# A nanobody against chagasin

An arginine on a β-strand of chagasin, from Hyphomicrobiales, meets the nanobody in this study through hydrogen bonds, backbone pairing and side-chain packing all at once. The structures and the effects on binding described here are all computed, not measured.

Target sequence: MGFMLRGAIVLAVLLGSHATAQDALRLKLGASASVRLPETPSTGYSWRIDEGASKGLDLIGIADRGHTPGKPLPGAPGVHVWSIRAQKLGQASIRFVYQRPWEPASAETREIRIEIFR

Starting nanobody: QVQLQESGGGLVQAGGSLRLSCAASGNTFSINLMGWYRQAPGKERELVASIFSDGDTDYADSVKGRFTISRDNAKNTVYLQMNSLKPEDTAVYYCAANSLGRGIVVLNDPGSYDYWGQGTQVTVSS

Co-folded model of the target and the binder:
């Protein structure tokens, strides 16, 4: 019970309340986008893509650009960066999970829906 | 907090080359993606090339194979080498950058960029 309160609930609430405009992306075929998700690697947490929970990944090209540091201060958050290229028409969704590699449960999830049009 | 200064524009004959530079100053630690846009008279501003801080690049189809974007992170400077120039490349070229605070950036959408240079004219004569 006490471990459920370590930041996970706060992160989920913040995502649920503020992510609706950023949950959907419309890309023209051949266009590219960059997704940036805040992370603090010093806590052991990092973002990754859950391919099993994602859909339509064959319609897009995804490249993991790694962590970009923020302010030059110890423990300051940065972002995890991906690039996405629209390769085929249709709809895709990407499920992101914020997780420590040694823990099975994620602290946070995010989904971005992508509509690729002509 | 970030200023972009462009240089290298000018007049060149078709088939010729130019190299544009864009130096960033100020709080550059927040800059991950930089790029070049261009705007010809009567047309919308369009993406030419972009580059991430890790060196990955993206190009408009109309310039692939002719233009090369590169980046010197130590100097906070981005370059655009433009070879085999055509009259259709005539435009004002703008340097652009965005901050880490944007969760989703569409590389060809000018609204995705926080900082812009003043622009430099490139004119390609036939």
């Amino acid at each position: 019970m006490g471990f459920m309160l370590r930041g996970a609930i706060v992160l989920a609430v913040l995502l649920g309340s503020h992510a609706t405009a950023q949950d959907a992306l419309r890309l023209k075929l051949g266009a590219s986008a960059s997704v940036r998700l805040p992370e603090t690697p010093s806590t052991g947490y990092s973002w990754r893509i859950d391919e099993g929970a994602s859909k339509g990944l064959d319609l897009i090209g995804i490249a993991d650009r790694g962590h970009t540091p923020g302010k030059p201060l110890p423990g300051a958050p940065g972002v995890h960066v991906w690039s996405i290229r629209a390769q085929k028409l249709g709809q895709a969704s990407i499920r992101f999970v914020y997780q420590r590699p040694w823990e099975p449960a994620s602290a946070e999830t995010r989904e971005i829906r992508i509509e690729i049009f002509r | 907090q970030v200023q972009l200064q462009e240089s290298g524009g000018g007049l060149v004959q078709a088939g010729g080359s130019l190299r544009l530079s864009c130096a960033a100053s100020g709080n550059t630690f927040s800059i991950n993606l930089m790029g070049w846009y261009r705007q010809a008279p009567g047309k919308e501003r369009e993406l030419v090339a972009s580059i991430f801080s890790d060196g990955d690049t993206d190009y408009a189809d109309s310039v692939k194979g002719r233009f090369t974007i590169s980046r010197d992170n130590a100097k906070n400077t981005v370059y655009l080498q433009m070879n085999s120039l055509k009259p259709e490349d005539t435009a004002v070229y703008y340097c652009a950058a965005n901050s880490l605070g944007r969760g989703i950036v569409v590389l060809n959408d000018p609204g995705s960029y926080d900082y812009w240079g003043q622009g430099t004219q490139v004119t390609v004569s036939s």

Numbering runs sequentially along each chain, without an antibody scheme, and makes that arginine Arg36. In the binder's CDR3, the backbones of Gly103, Val105 and Leu107 pair with target Arg36, Ser34 and Ser32, while Leu100, Ile104 and Val106 add nonpolar contacts. CDR2 brings Phe52, Asp54 and Asp56 to target Arg65, and Phe29 of CDR1 rests on the target's Gly70–Pro72 loop.

Each round alters the parent, meaning the best design so far, and is compared with it.

## Round 1: Val105Thr

The predicted effect of Val105Thr is reduced engagement of the target. Valine lies against target Arg36 while its backbone pairs with Ser34. Threonine keeps the pairing but trades the packing for a hydrogen bond to Arg36, and binder Asn98 loses its own bond to that arginine. The hydroxyl may simply compete for a partner already served, at the cost of nonpolar contact. Valine stays.

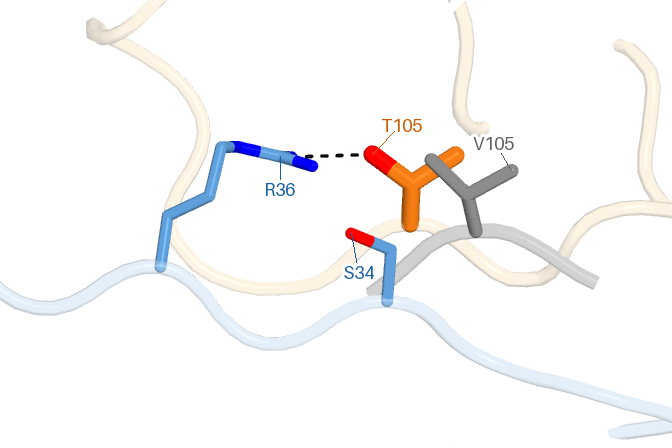
Val105Thr beside target Ser34 and Arg36, with the old side chain in gray, the new one in orange and target residues in blue. Here and below, any dashes link polar atoms that lie close in one sampled model; the text follows the consensus of the predictions, so the two can differ.

## Round 2: Ile104Leu

Introducing Ile104Leu greatly decreases predicted affinity. Isoleucine sits against target Leu25 and Ile112, whereas the leucine variant cannot be placed reliably on the target. Since these side chains are isomers, shape is a likely cause: branching at the β-carbon may fit this surface better, and it generally favors an extended strand. The change is dropped.

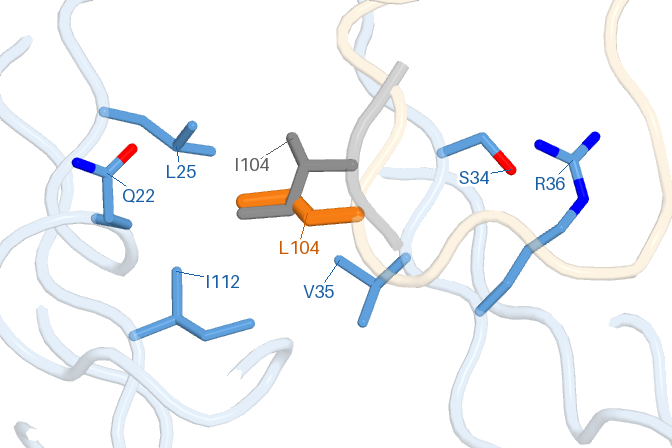
Ile104Leu among target Gln22, Leu25, Val35, Arg36 and Ile112.

## Round 3: Val105His

Set against the parent, Val105His is predicted to be far worse. No dependable pose emerges to show what replaces valine's contacts with target Ser34 and Arg36. Taken with the threonine result, this suggests that the space beside Arg36 suits a compact, nonpolar group, and histidine is both larger and more polar. Valine is retained.

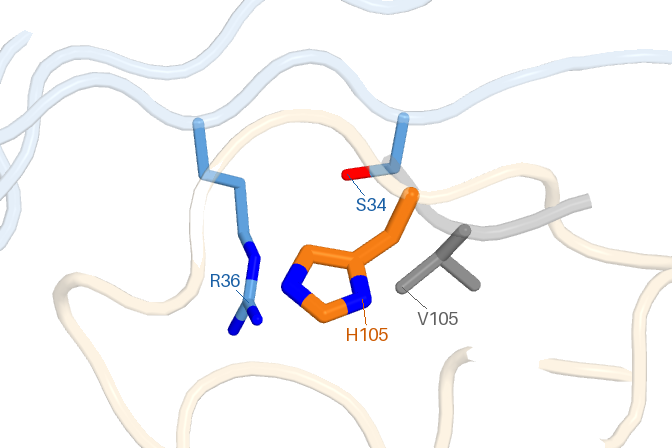
Val105His with target Ser34 and Arg36.

## Round 4: Leu100Ala

Engineered into the parent, Leu100Ala sharply loosens modelled binding. Leucine reaches target Thr68 and Val79; with alanine, the arrangement of the complex becomes uncertain. A methyl group is probably too short to cover this patch, which may anchor CDR3 outside its paired strand. The parent stands.

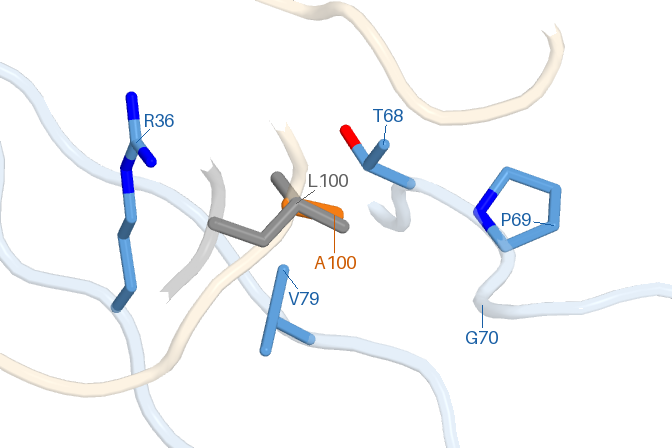
Leu100Ala near target Arg36, Thr68, Pro69, Gly70 and Val79.

## Round 5: Gly103Thr and Asn108Asp

Here Gly103Thr and Asn108Asp are examined together, and predicted binding is enhanced. Threonine keeps glycine's backbone bond to target Arg36, and aspartate, like asparagine, only grazes target Ala31, so the contacts do not explain the gain. Threonine could stiffen the strand, but neither change can be credited alone. Both pass into the new parent.

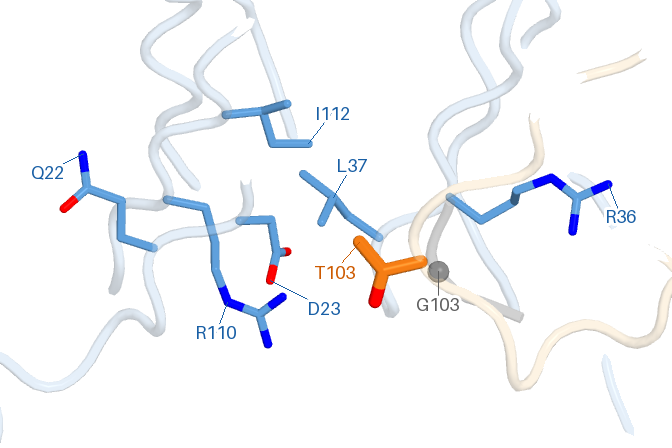
Gly103Thr among target Gln22, Asp23, Arg36, Leu37, Arg110 and Ile112.

## Round 6: Leu107Arg

With Leu107Arg, computed engagement falls below that of the parent. Arginine preserves both the backbone bond and the packing at target Ser32, but gives up leucine's contact with target Ala33. Its aliphatic stem seems to be only a partial substitute for a branched hydrophobic group, and its charge finds no partner. Leucine remains.

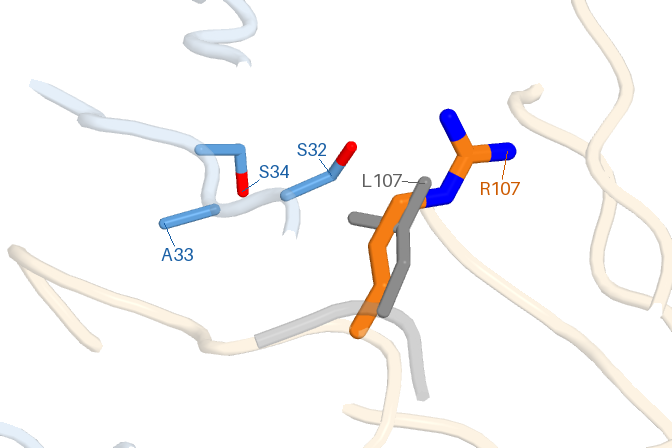
Leu107Arg alongside target Ser32, Ala33 and Ser34.

## Round 7: Ser99Asp

Introducing Ser99Asp increases the binder's predicted affinity. Both residues hydrogen-bond to target Arg36 through the backbone, and no new contact accounts for the difference. A negative charge may be favorable at a distance on this arginine-bearing face, or aspartate may steady the loop. The change is carried forward.

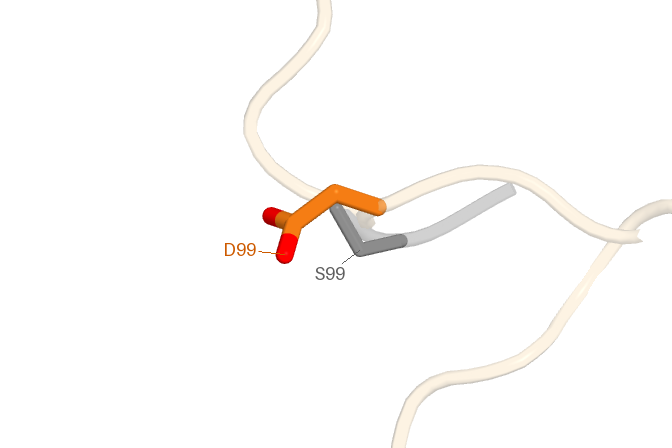
Ser99Asp with the old binder laid onto the new pose, where no target residue is near enough to be drawn.

## Round 8: Leu33Ala

Compared with the parent, Leu33Ala is computed to bind far less well. Leucine only brushes target Arg36, and alanine makes no lasting contact. Other binder residues shift as well: Phe29 leaves target Gly70, Asn32 loses its hydrogen bond to target Thr68, and Phe52 leaves target Ser83. New packing of binder Asp109 on target His18 does not compensate. Leu33 appears to support the surrounding loops, and it is kept.

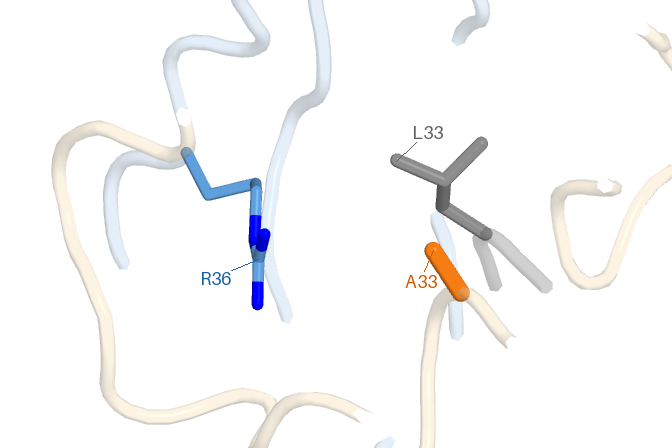
Leu33Ala near target Arg36.

## Round 9: Asn32Asp and Thr103Gly

Built into the parent together, Asn32Asp and Thr103Gly loosen predicted binding. Asn32 hydrogen-bonds to target Thr68 and touches Val81, while aspartate instead forms a salt bridge with target Arg36. Glycine retains the backbone pairing at position 103, though neighboring Ile104 loses contact with target Ala24. Either change could be responsible, and a new salt bridge evidently does not guarantee a net gain. Neither is adopted.

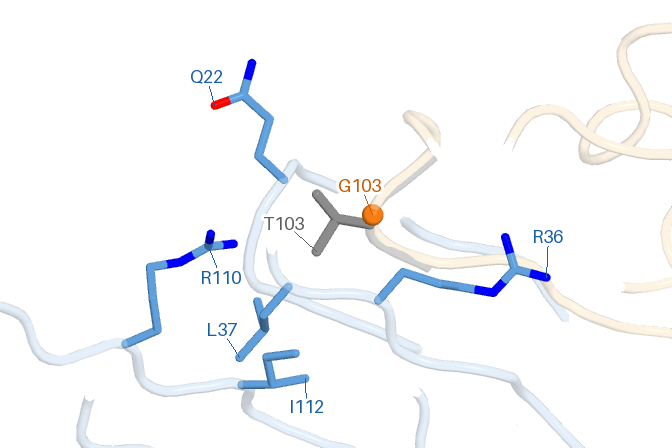
Thr103Gly among target Gln22, Arg36, Leu37, Arg110 and Ile112.

## Round 10: Leu107Ala

This round examines Leu107Ala, which greatly diminishes expected binding. Like arginine, alanine holds on to target Ser32 and loses Ala33. Its larger penalty suggests that side-chain bulk matters here even when the backbone bond survives. The parent is unchanged.

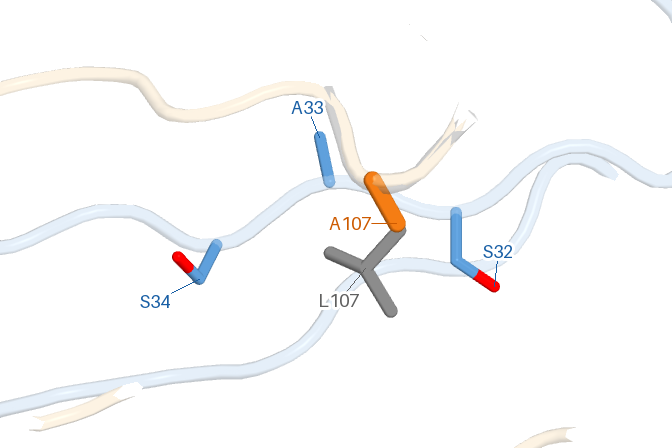
Leu107Ala alongside target Ser32, Ala33 and Ser34.

## Round 11: Leu33Ser

The modelled effect of Leu33Ser is reduced engagement. Serine turns leucine's glancing contact with target Arg36 into a hydrogen bond, binder Asn32 now bonds to and lies against that arginine, and binder Asp109 reaches target His18. Yet binder Phe29 again leaves target Gly70. The added contacts apparently cannot replace the support that leucine gives CDR1, and serine is set aside.

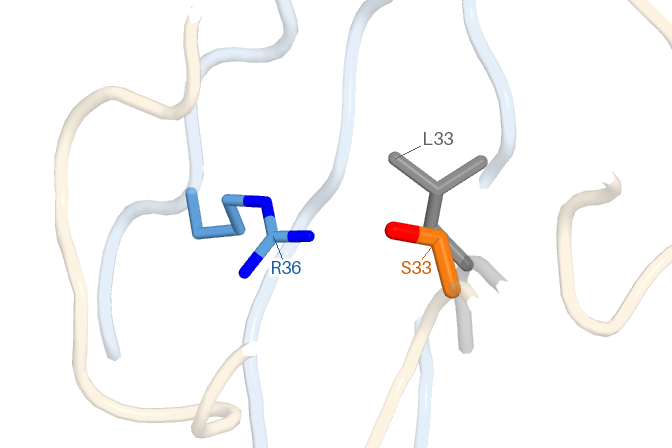
Leu33Ser near target Arg36.

## Round 12: Phe52Tyr

Introducing Phe52Tyr raises predicted affinity. Both rings lie against target Ser34, Arg65, Val81 and Ser83. Elsewhere, binder Asp58 regains a hydrogen bond to target Ser32 and binder Arg102 a backbone bond to target Arg36, while Ile104 leaves target Ala24. Tyrosine plausibly suits this largely polar patch, although its hydroxyl shows no bond of its own to the target and the benefit may be indirect. This variant becomes the parent.

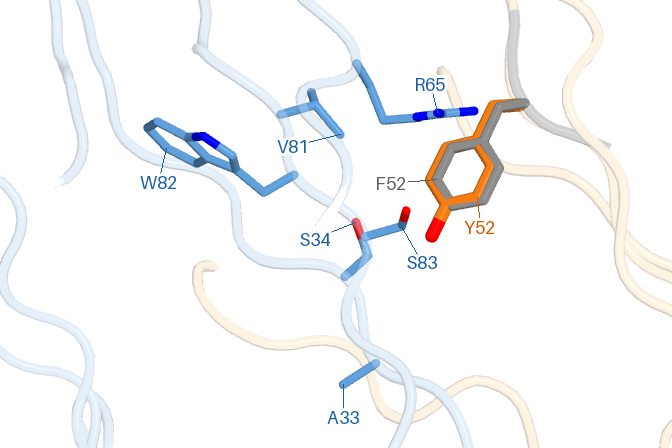
Phe52Tyr against target Ser34, Arg65, Val81 and Ser83.

## Round 13: Leu33Trp

Against the new parent, Leu33Trp is predicted to be much worse. Leucine lightly touches target Ser34 and Arg36, but tryptophan finds no stable contact. Binder Tyr52 also loses target Ser34, and binder Asp58 its bond to target Ser32. With smaller and larger replacements all disfavored, leucine seems to act as a fitted spacer among the loops, and it stays.

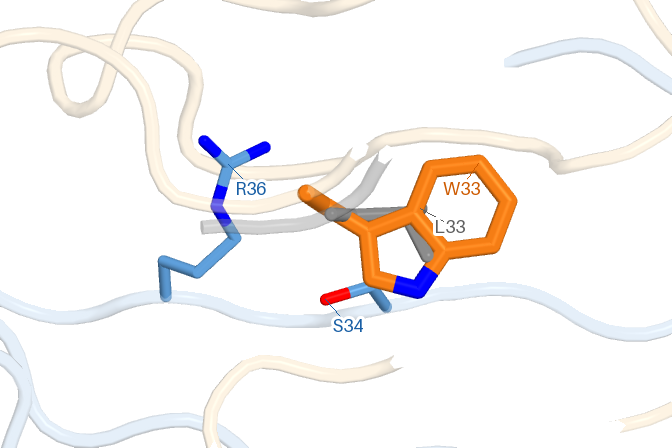
Leu33Trp near target Ser34 and Arg36.

## Round 14: Asp108Leu

Engineered into the parent, Asp108Leu severely weakens computed binding. Aspartate merely skims target Ser17 and Ala31, yet the leucine variant yields no trustworthy pose. Such faint contacts do not explain the loss. Since asparagine and aspartate are both accommodated, the loop may need a small polar residue to hold its shape. Aspartate is retained.

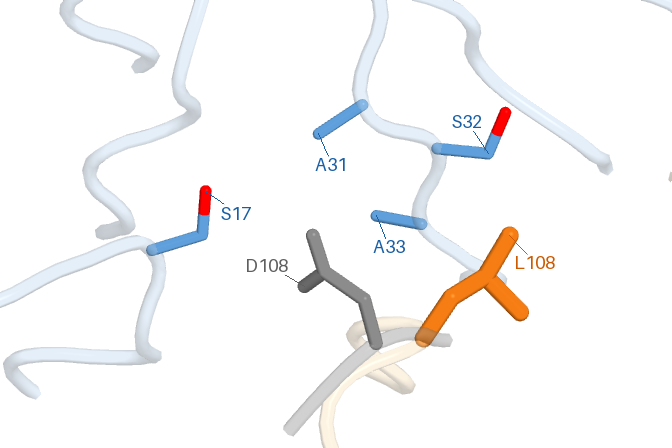
Asp108Leu, laid onto the earlier design's pose, near target Ser17, Ala31, Ser32 and Ala33.

## Round 15: Tyr52Ser and Asn98Glu

Here Tyr52Ser is paired with Asn98Glu, and predicted binding is greatly diminished. Serine removes the ring that covers target Ser34, Arg65, Val81 and Ser83, while glutamate puts a longer, charged group where asparagine bonds to target Arg36. The variant cannot be positioned with confidence. Lost aromatic packing is a plausible cause, but the effects cannot be separated, and both changes are discarded.

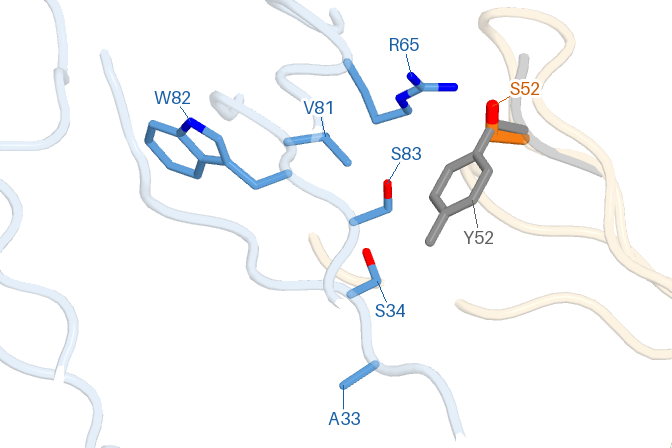
Tyr52Ser, laid onto the earlier design's pose, facing target Ser34, Arg65, Val81 and Ser83.

## Round 16: Leu100Arg

Leu100Arg leaves modelled engagement far below that of the parent. Arginine still touches target Val79 but exchanges Thr68 for Gly70, which binder Phe29 no longer contacts. Binder Ile104 regains target Ala24 without offsetting the loss. Together with the alanine result, this points to a patch suited to a medium-sized hydrophobic side chain. Leucine is kept.

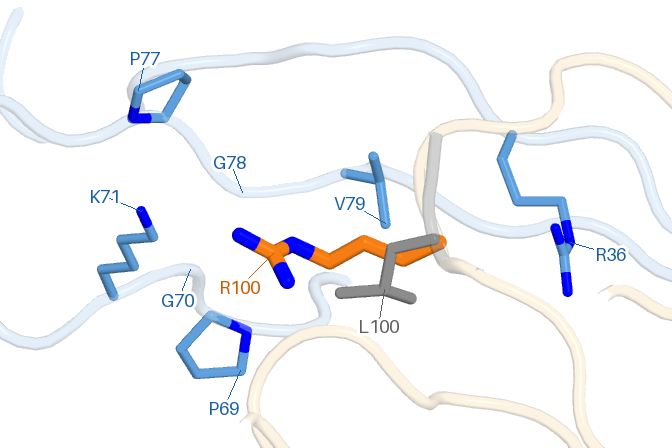
Leu100Arg among target Arg36, Pro69, Gly70, Lys71 and Val79.

## The final design

The best design is the parent established in round 12. It carries Phe52Tyr, Ser99Asp, Gly103Thr and Asn108Asp, has a confidently modelled interface, and is predicted to bind far better than the starting nanobody.

Final sequence: QVQLQESGGGLVQAGGSLRLSCAASGNTFSINLMGWYRQAPGKERELVASIYSDGDTDYADSVKGRFTISRDNAKNTVYLQMNSLKPEDTAVYYCAANDLGRTIVVLDDPGSYDYWGQGTQVTVSS

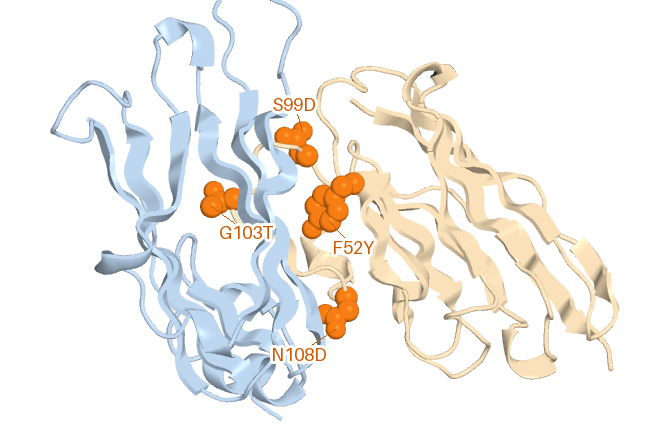
The whole final complex, with chagasin in pale blue, the binder in pale orange and the side chains that differ from the start as orange spheres.

## What chagasin asks of a binder

The predictions favor a CDR3 that pairs with the target's Ser32–Arg36 strand and carries closely fitted hydrophobic side chains: leucine at 100, isoleucine at 104, valine at 105 and leucine at 107. In CDR2 they favor tyrosine over phenylalanine at 52, beside target Arg65. The salt bridges from binder Asp54 and Asp56 to that arginine, and the packing of Phe29 and Val106, appear in both the starting and final designs, but these positions are untested.

Less conspicuous binder positions count too. The models prefer leucine at 33, aspartate at 99 and a small polar residue at 108, with Thr103 and Asp108 improving on the original residues as a pair.

They disfavor shortening the interface leucines or replacing them with arginine, moving the branch at 104, adding polarity at 105, resizing 33 and placing leucine at 108. New polar bonds to target Arg36 also deserve caution: the variants that gain one from position 32, 33 or 105 all give up other contacts and are predicted to bind less well.